# Mutations in an antibody Fv against a DUF2202 protein

The target is a DUF2202 domain-containing protein from Gammaproteobacteria: MLVTGVPECCEVAWRAWHMDALYVGAFIEEVDMHDIEVAIDITSHEDIISVYEELLKGSRNHLRSFVSKIEAEGVVYKAQYLTQEEVDAIVDTSMERGSI

The starting Fv, with heavy (HC) and light (LC) chains each numbered sequentially: VH: QVQLVQSGAEVKKPGASVKVSCKASGYTFTDYLMHWVRQAPGQGLEWMGYIDPEDGETNYHQNFKDRVTMTRDTSISTAYMELSRLRSDDTAVYYCARDLHPSPRPTGLDPWGQGTTVTVSS VL: DIVMSQSPSSLSASVGDRVTITCKSSQSLRSFMSGLNRFAWYQQKPGKSPKLLIYWADKLDSGVPDRFSGSGSGTDFTLTISSLQPEDFATYYCQQSRRGLTFGQGTKLEIK

Nothing here is measured: all structures and effects on binding are computed predictions.

Trial 1. The starting design, the first incumbent, receives glycine in place of HC Pro104 and alanine in place of LC Leu36. The CDR-H3 proline rests against target His34 and Tyr81, and the CDR-L1 leucine against target Glu85, Glu86 and Ala89. Predicted binding is far weaker, and no reliable bound arrangement emerges. Both mutations remove packing surface, and glycine may also loosen its loop, but their effects cannot be separated.

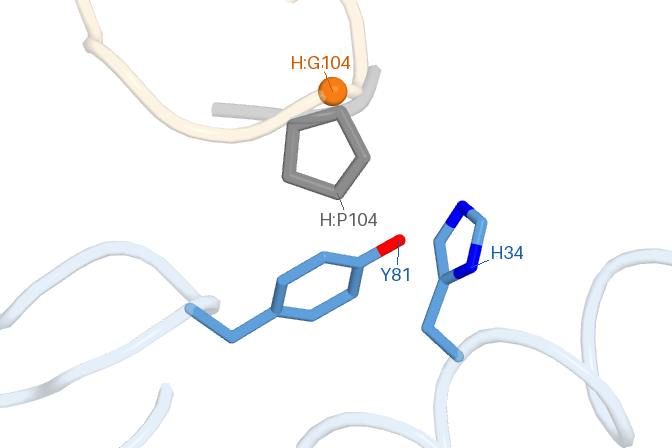
Glycine in place of HC Pro104, overlaid on the incumbent's pose, with the old side chain gray, the new residue orange, and target His34 and Tyr81 blue. These views use one predicted model apiece and draw its polar contacts as dashes; some don't hold up in repeat predictions, and the text doesn't count them.

Trial 2. Leucine goes in place of HC Arg105 in CDR-H3, and tyrosine in place of LC Arg38 in CDR-L1. The former arginine touches target His34 and forms salt bridges with Glu37 and Asp41; the latter pairs with target Glu86. The combination is expected to enhance affinity and becomes the incumbent. Those bridges disappear, but the leucine still touches His34 and the tyrosine hydrogen-bonds to Glu37. Elsewhere, LC Arg98 gains a bridge to target Glu37, while target Glu85 gains a hydrogen bond from HC His101 and packing from LC Lys59. Together, these contacts may outweigh the lost charge pairs.

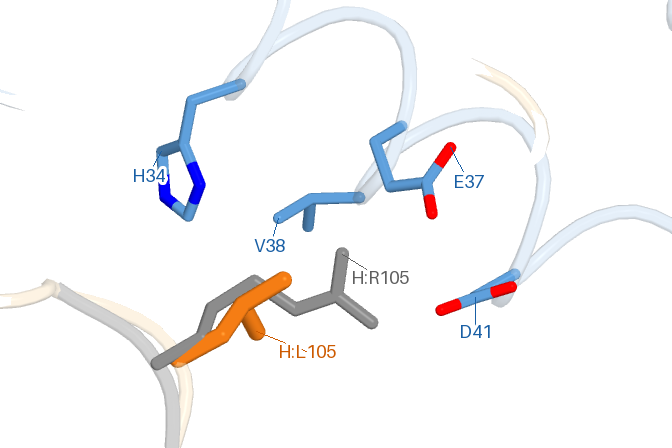
Leucine in place of HC Arg105, with target His34, Glu37, Val38 and Asp41.

Trial 3. Asparagine is tried in place of LC Arg99, a CDR-L3 residue that hydrogen-bonds to the backbone of target Asp41. The mutation is predicted to be tolerated, without benefit, and is not kept. The shorter side chain makes no lasting target contact, suggesting that the bond contributes little.

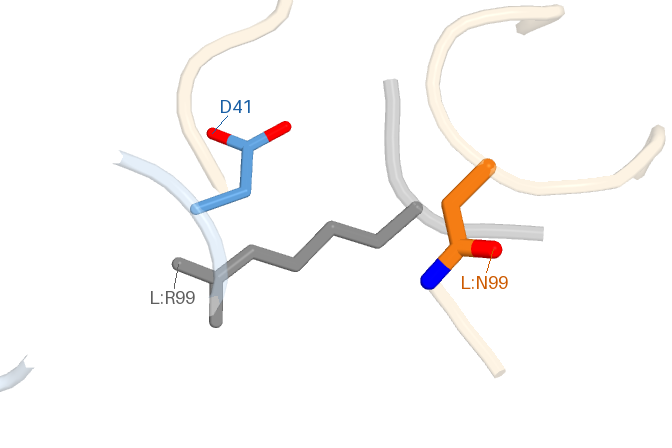
Asparagine in place of LC Arg99, with target Asp41.

Trial 4. This trial puts tyrosine in place of LC Phe32 and isoleucine in place of LC Leu101. The CDR-L1 phenylalanine lies against target Ile40 and Glu53, its backbone hydrogen-bonded to Glu37 and Arg60; the CDR-L3 leucine has no regular target contact. Predicted binding is essentially unchanged, and the incumbent stays. The contacts are also the same, probably because tyrosine preserves the ring and the hydrogen bonds come from the backbone.

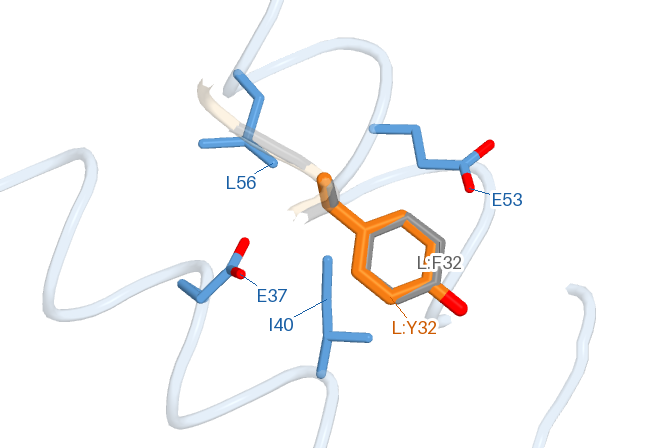
Tyrosine in place of LC Phe32, with target Glu37, Ile40, Glu53 and Leu56.

Trial 5. Asparagine goes in place of both HC Ser103, which grazes target Tyr81 and Thr83, and LC Trp56, which covers target Thr83, Glu85 and Glu86 from CDR-L2. The result is a predicted loss, and both are dropped. HC Asn103 only brushes Tyr81, and LC Asn56 only Glu85. Losing the broad indole surface is a plausible cause, although the HC mutation may contribute.

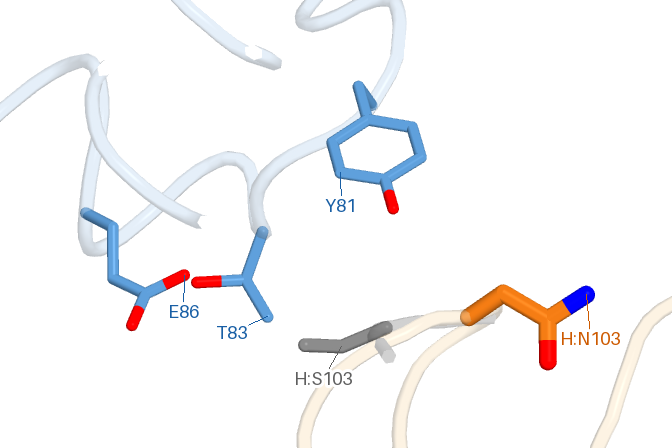
Asparagine in place of HC Ser103, with target Tyr81, Thr83 and Glu86.

Trial 6. Lysine stands in place of LC Arg99, the hydrogen-bond donor to the backbone of target Asp41. Expected affinity is about the same, so arginine remains. Lysine leans on Asp41 without that bond, and the bond from HC His101 to target Glu85 also disappears. Neither appears essential.

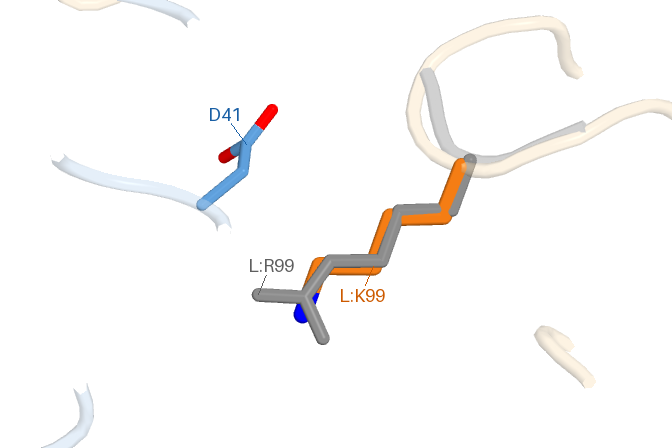
Lysine in place of LC Arg99, with target Asp41.

Trial 7. Glutamine in place of LC Arg99 alters the same partner of the target Asp41 backbone. This is predicted to be tolerated, with no gain to carry forward. Glutamine scarcely reaches Asp41. With asparagine and lysine faring similarly, the position seems to need neither arginine's length nor its charge.

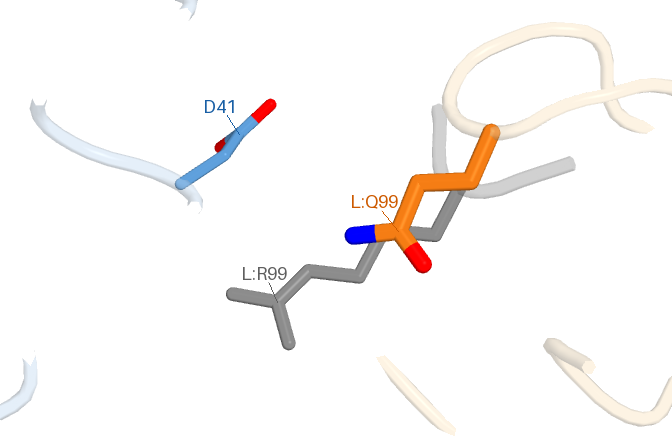
Glutamine in place of LC Arg99, with target Asp41.

Trial 8. Proline goes in place of HC Ser103, which lightly touches target Tyr81 and Thr83. The mutation is predicted to destabilize the complex severely and is rejected. The Fv cannot be placed with confidence. Serine's faint contacts do not explain this; more likely, three consecutive prolines at HC positions 102 to 104 force CDR-H3 out of its binding shape.

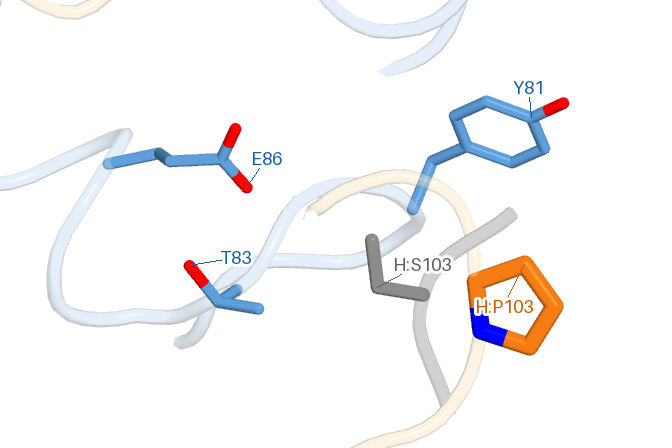
Proline in place of HC Ser103, overlaid on the incumbent's pose, with target Tyr81, Thr83 and Glu86.

Trial 9. CDR-L1 receives tyrosine in place of LC Ser31, which hydrogen-bonds to target Glu37. A large predicted loss follows, and serine stays. No dependable complex is available to show new contacts. Both residues carry a hydroxyl, but tyrosine holds it much farther from the backbone, so it probably breaks the bond while its ring crowds the site.

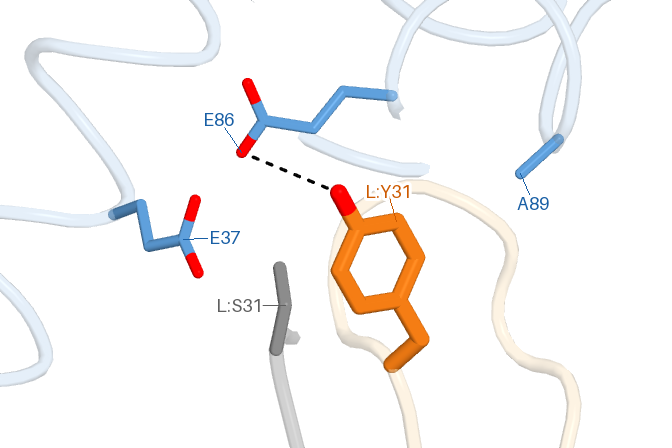
Tyrosine in place of LC Ser31, with target Glu37, Glu86 and Ala89.

Trial 10. Valine in place of HC Pro102 accompanies isoleucine in place of LC Ser34. The proline has no persistent target contact, while the serine sits against target Glu86 and Ile90. The pair is expected to reduce affinity sharply and is discarded. The binding geometry becomes uncertain. Branched isoleucine may not fit the serine's space, or CDR-H3 may depend on the proline for its shape.

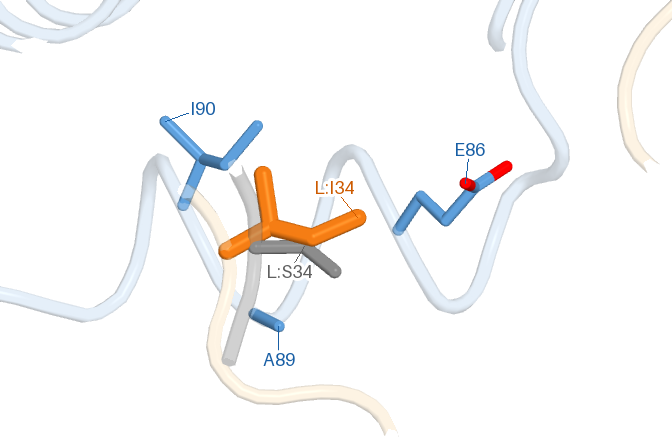
Isoleucine in place of LC Ser34, overlaid on the incumbent's pose, with target Glu86, Ala89 and Ile90.

Trial 11. The mutations are asparagine in place of HC Asp52, arginine back in place of HC Leu105, and tyrosine in place of LC Phe32. The CDR-H2 aspartate has no regular target contact, the leucine touches target His34, and the phenylalanine ring meets target Ile40 and Glu53. The set is predicted to be advantageous, and all three enter the incumbent. HC Arg105 bridges to target Asp41, and LC Tyr32 keeps the earlier contacts while adding target Ile49. HC Asn52 remains unengaged, and HC His101 loses its bond to target Glu85. Restoring a positive charge beside an acid is an attractive explanation, since tyrosine brings no evident gain in trial 4, but no mutation is isolated.

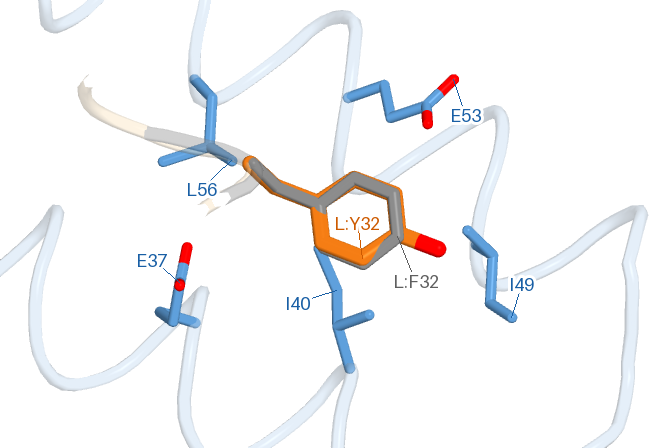
Tyrosine in place of LC Phe32, with target Glu37, Ile40, Ile49, Glu53 and Leu56.

Trial 12. Leucine goes in place of HC Ser103, methionine in place of LC Leu36, and glutamine in place of LC Trp56. The serine skims target Tyr81, Thr83 and Glu86, while the two LC residues together cover target Thr83, Glu85, Glu86 and Ala89. Predicted binding is much weaker, so the incumbent holds. There is no trustworthy placement to inspect. Flexible side chains may cover this surface poorly, consistent with trial 5, though extra bulk at HC position 103 could also matter.

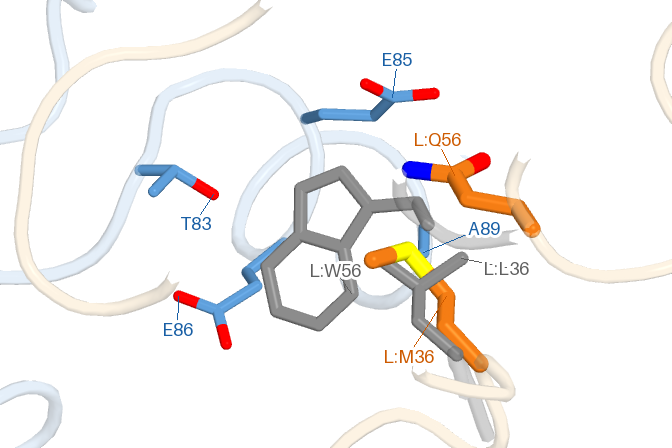
Methionine in place of LC Leu36 and glutamine in place of LC Trp56, with target Thr83, Glu85, Glu86 and Ala89.

Trial 13. Glutamate is tried in place of HC His101, which rests on target Thr83 from CDR-H3. It is predicted to be highly damaging and is not retained. The new contacts cannot be assigned reliably, but repulsion is a likely cause, because the mutation puts a negative charge near target Glu85.

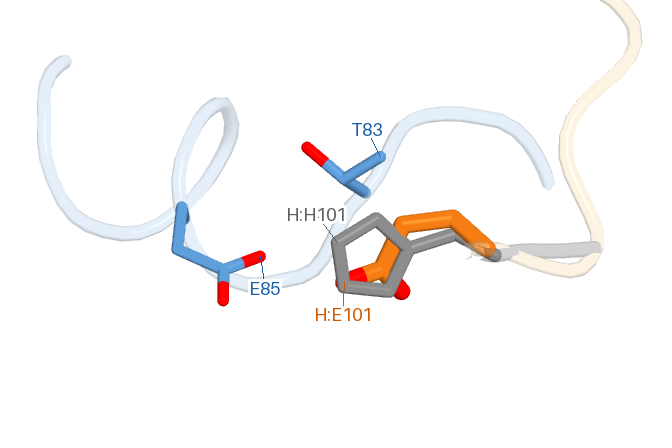
Glutamate in place of HC His101, overlaid on the incumbent's pose, with target Thr83 and Glu85.

Trial 14. Serine in place of HC Pro104 comes with tyrosine in place of LC Gly35. The proline contacts target His34 and Tyr81; the CDR-L1 glycine has no stable target partner. Predicted affinity hardly moves, and neither is kept. Serine only grazes the proline's partners, whereas tyrosine lies against target Arg60 and hydrogen-bonds to it. HC His101 regains its bond to target Glu85. Gains and losses may cancel, or both may be small.

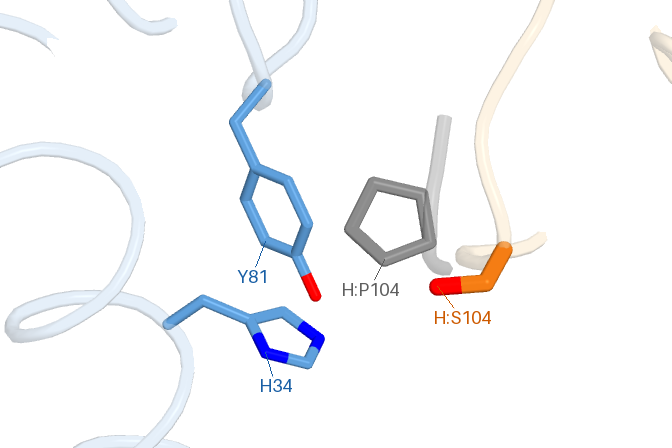
Serine in place of HC Pro104, with target His34 and Tyr81.

Trial 15. Aspartate returns in place of HC Asn52, with arginine in place of LC Lys59 and glutamate in place of LC Asp61 in CDR-L2. Of the old residues, only the lysine consistently touches the target, at Glu85. The set is predicted to be neutral, leaving the incumbent in place. LC Arg59 rests on Glu85 much as lysine does, the other two remain unengaged, and LC Arg99 adds packing against target Asp41. These positions seem to accept similarly shaped residues, which argues against HC Asn52 driving the gain in trial 11.

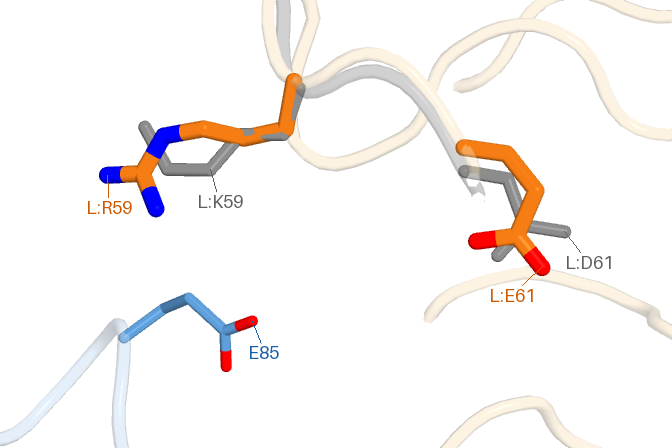
Arginine in place of LC Lys59 and glutamate in place of LC Asp61, with target Glu85.

Trial 16. This trial puts threonine in place of HC Pro102, lysine in place of HC Arg105, and arginine in place of LC Leu36. The proline lacks a lasting contact, HC Arg105 pairs with target Asp41, and the leucine covers target Glu85, Glu86 and Ala89. The predicted loss is large, and all are rejected. No convincing complex emerges. An altered loop, lysine's shorter reach or lost leucine packing could each contribute; adding positive charge near target acids is apparently not enough.

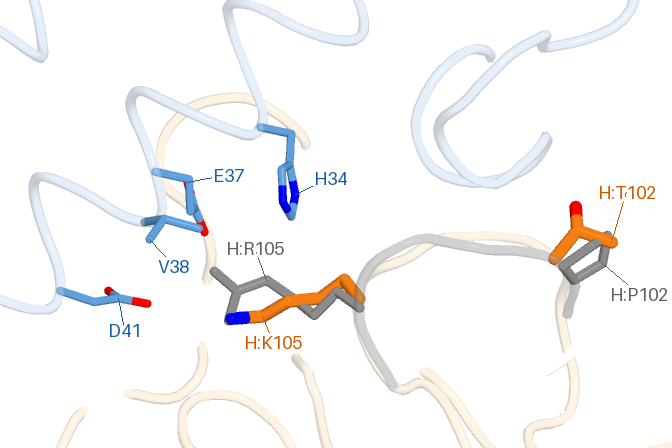
Lysine in place of HC Arg105 and threonine in place of HC Pro102, overlaid on the incumbent's pose, with target His34, Glu37, Val38 and Asp41.

Trial 17. Valine goes in place of LC Met33 in CDR-L1. The methionine contacts target Met33, Leu56 and Leu82, and its backbone hydrogen-bonds to target Glu37 and Arg60. The mutation is predicted to stabilize the complex and joins the incumbent. Valine sits against target Met33 and Glu37 and keeps the Arg60 bond, giving up the Glu37 bond and both leucines. HC Arg105 gains a bridge to target Glu37, LC Arg98 and LC Arg99 add packing on Glu37 and Asp41 respectively, and LC Ser34 loses target Ile90. The compact side chain may let the loops settle more favorably against this acidic helix.

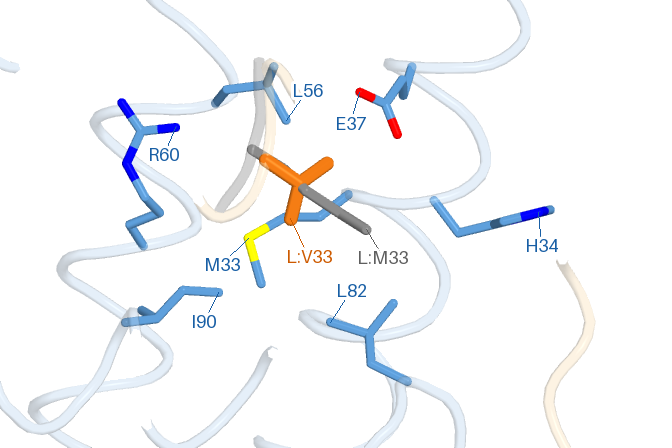
Valine in place of LC Met33, with target Met33, His34, Glu37, Leu56, Arg60, Leu82 and Ile90.

The best design comes from trial 17, and its predicted binding is far stronger than the starting design's, with a confidently modelled interface. It differs by HC Asn52, LC Tyr32, LC Val33 and LC Tyr38: VH: QVQLVQSGAEVKKPGASVKVSCKASGYTFTDYLMHWVRQAPGQGLEWMGYINPEDGETNYHQNFKDRVTMTRDTSISTAYMELSRLRSDDTAVYYCARDLHPSPRPTGLDPWGQGTTVTVSS VL: DIVMSQSPSSLSASVGDRVTITCKSSQSLRSYVSGLNYFAWYQQKPGKSPKLLIYWADKLDSGVPDRFSGSGSGTDFTLTISSLQPEDFATYYCQQSRRGLTFGQGTKLEIK

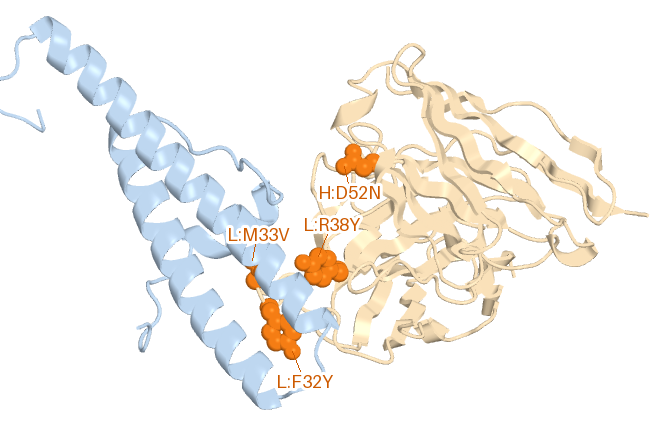
The final complex, with the target pale blue, the binder pale orange, and side chains that differ from the start as orange spheres.

The predictions favor a binder that surrounds target Glu37 and Asp41 with positive charges and hydrogen-bond donors: HC Arg105, LC Arg98, LC Tyr38 and the small LC Ser31. Beside these, they favor an aromatic ring at LC position 32, against target Ile40, Ile49 and Glu53, and compact, hydrophobic valine at LC position 33, with both backbones bonded to target Arg60.

The target surface from Thr83 to Ala89 appears to want packing despite its acids. LC Leu36, LC Trp56 and HC His101 supply it, while LC Tyr55, never varied, hydrogen-bonds to Glu85. Support for keeping LC Leu36, LC Trp56, LC Ser34 and HC Pro102 comes only from combined mutations. LC position 99 accepts several polar residues. The clearest things to avoid, each predicted to be very damaging alone, are glutamate at HC position 101, proline at HC position 103 and bulky tyrosine at LC position 31.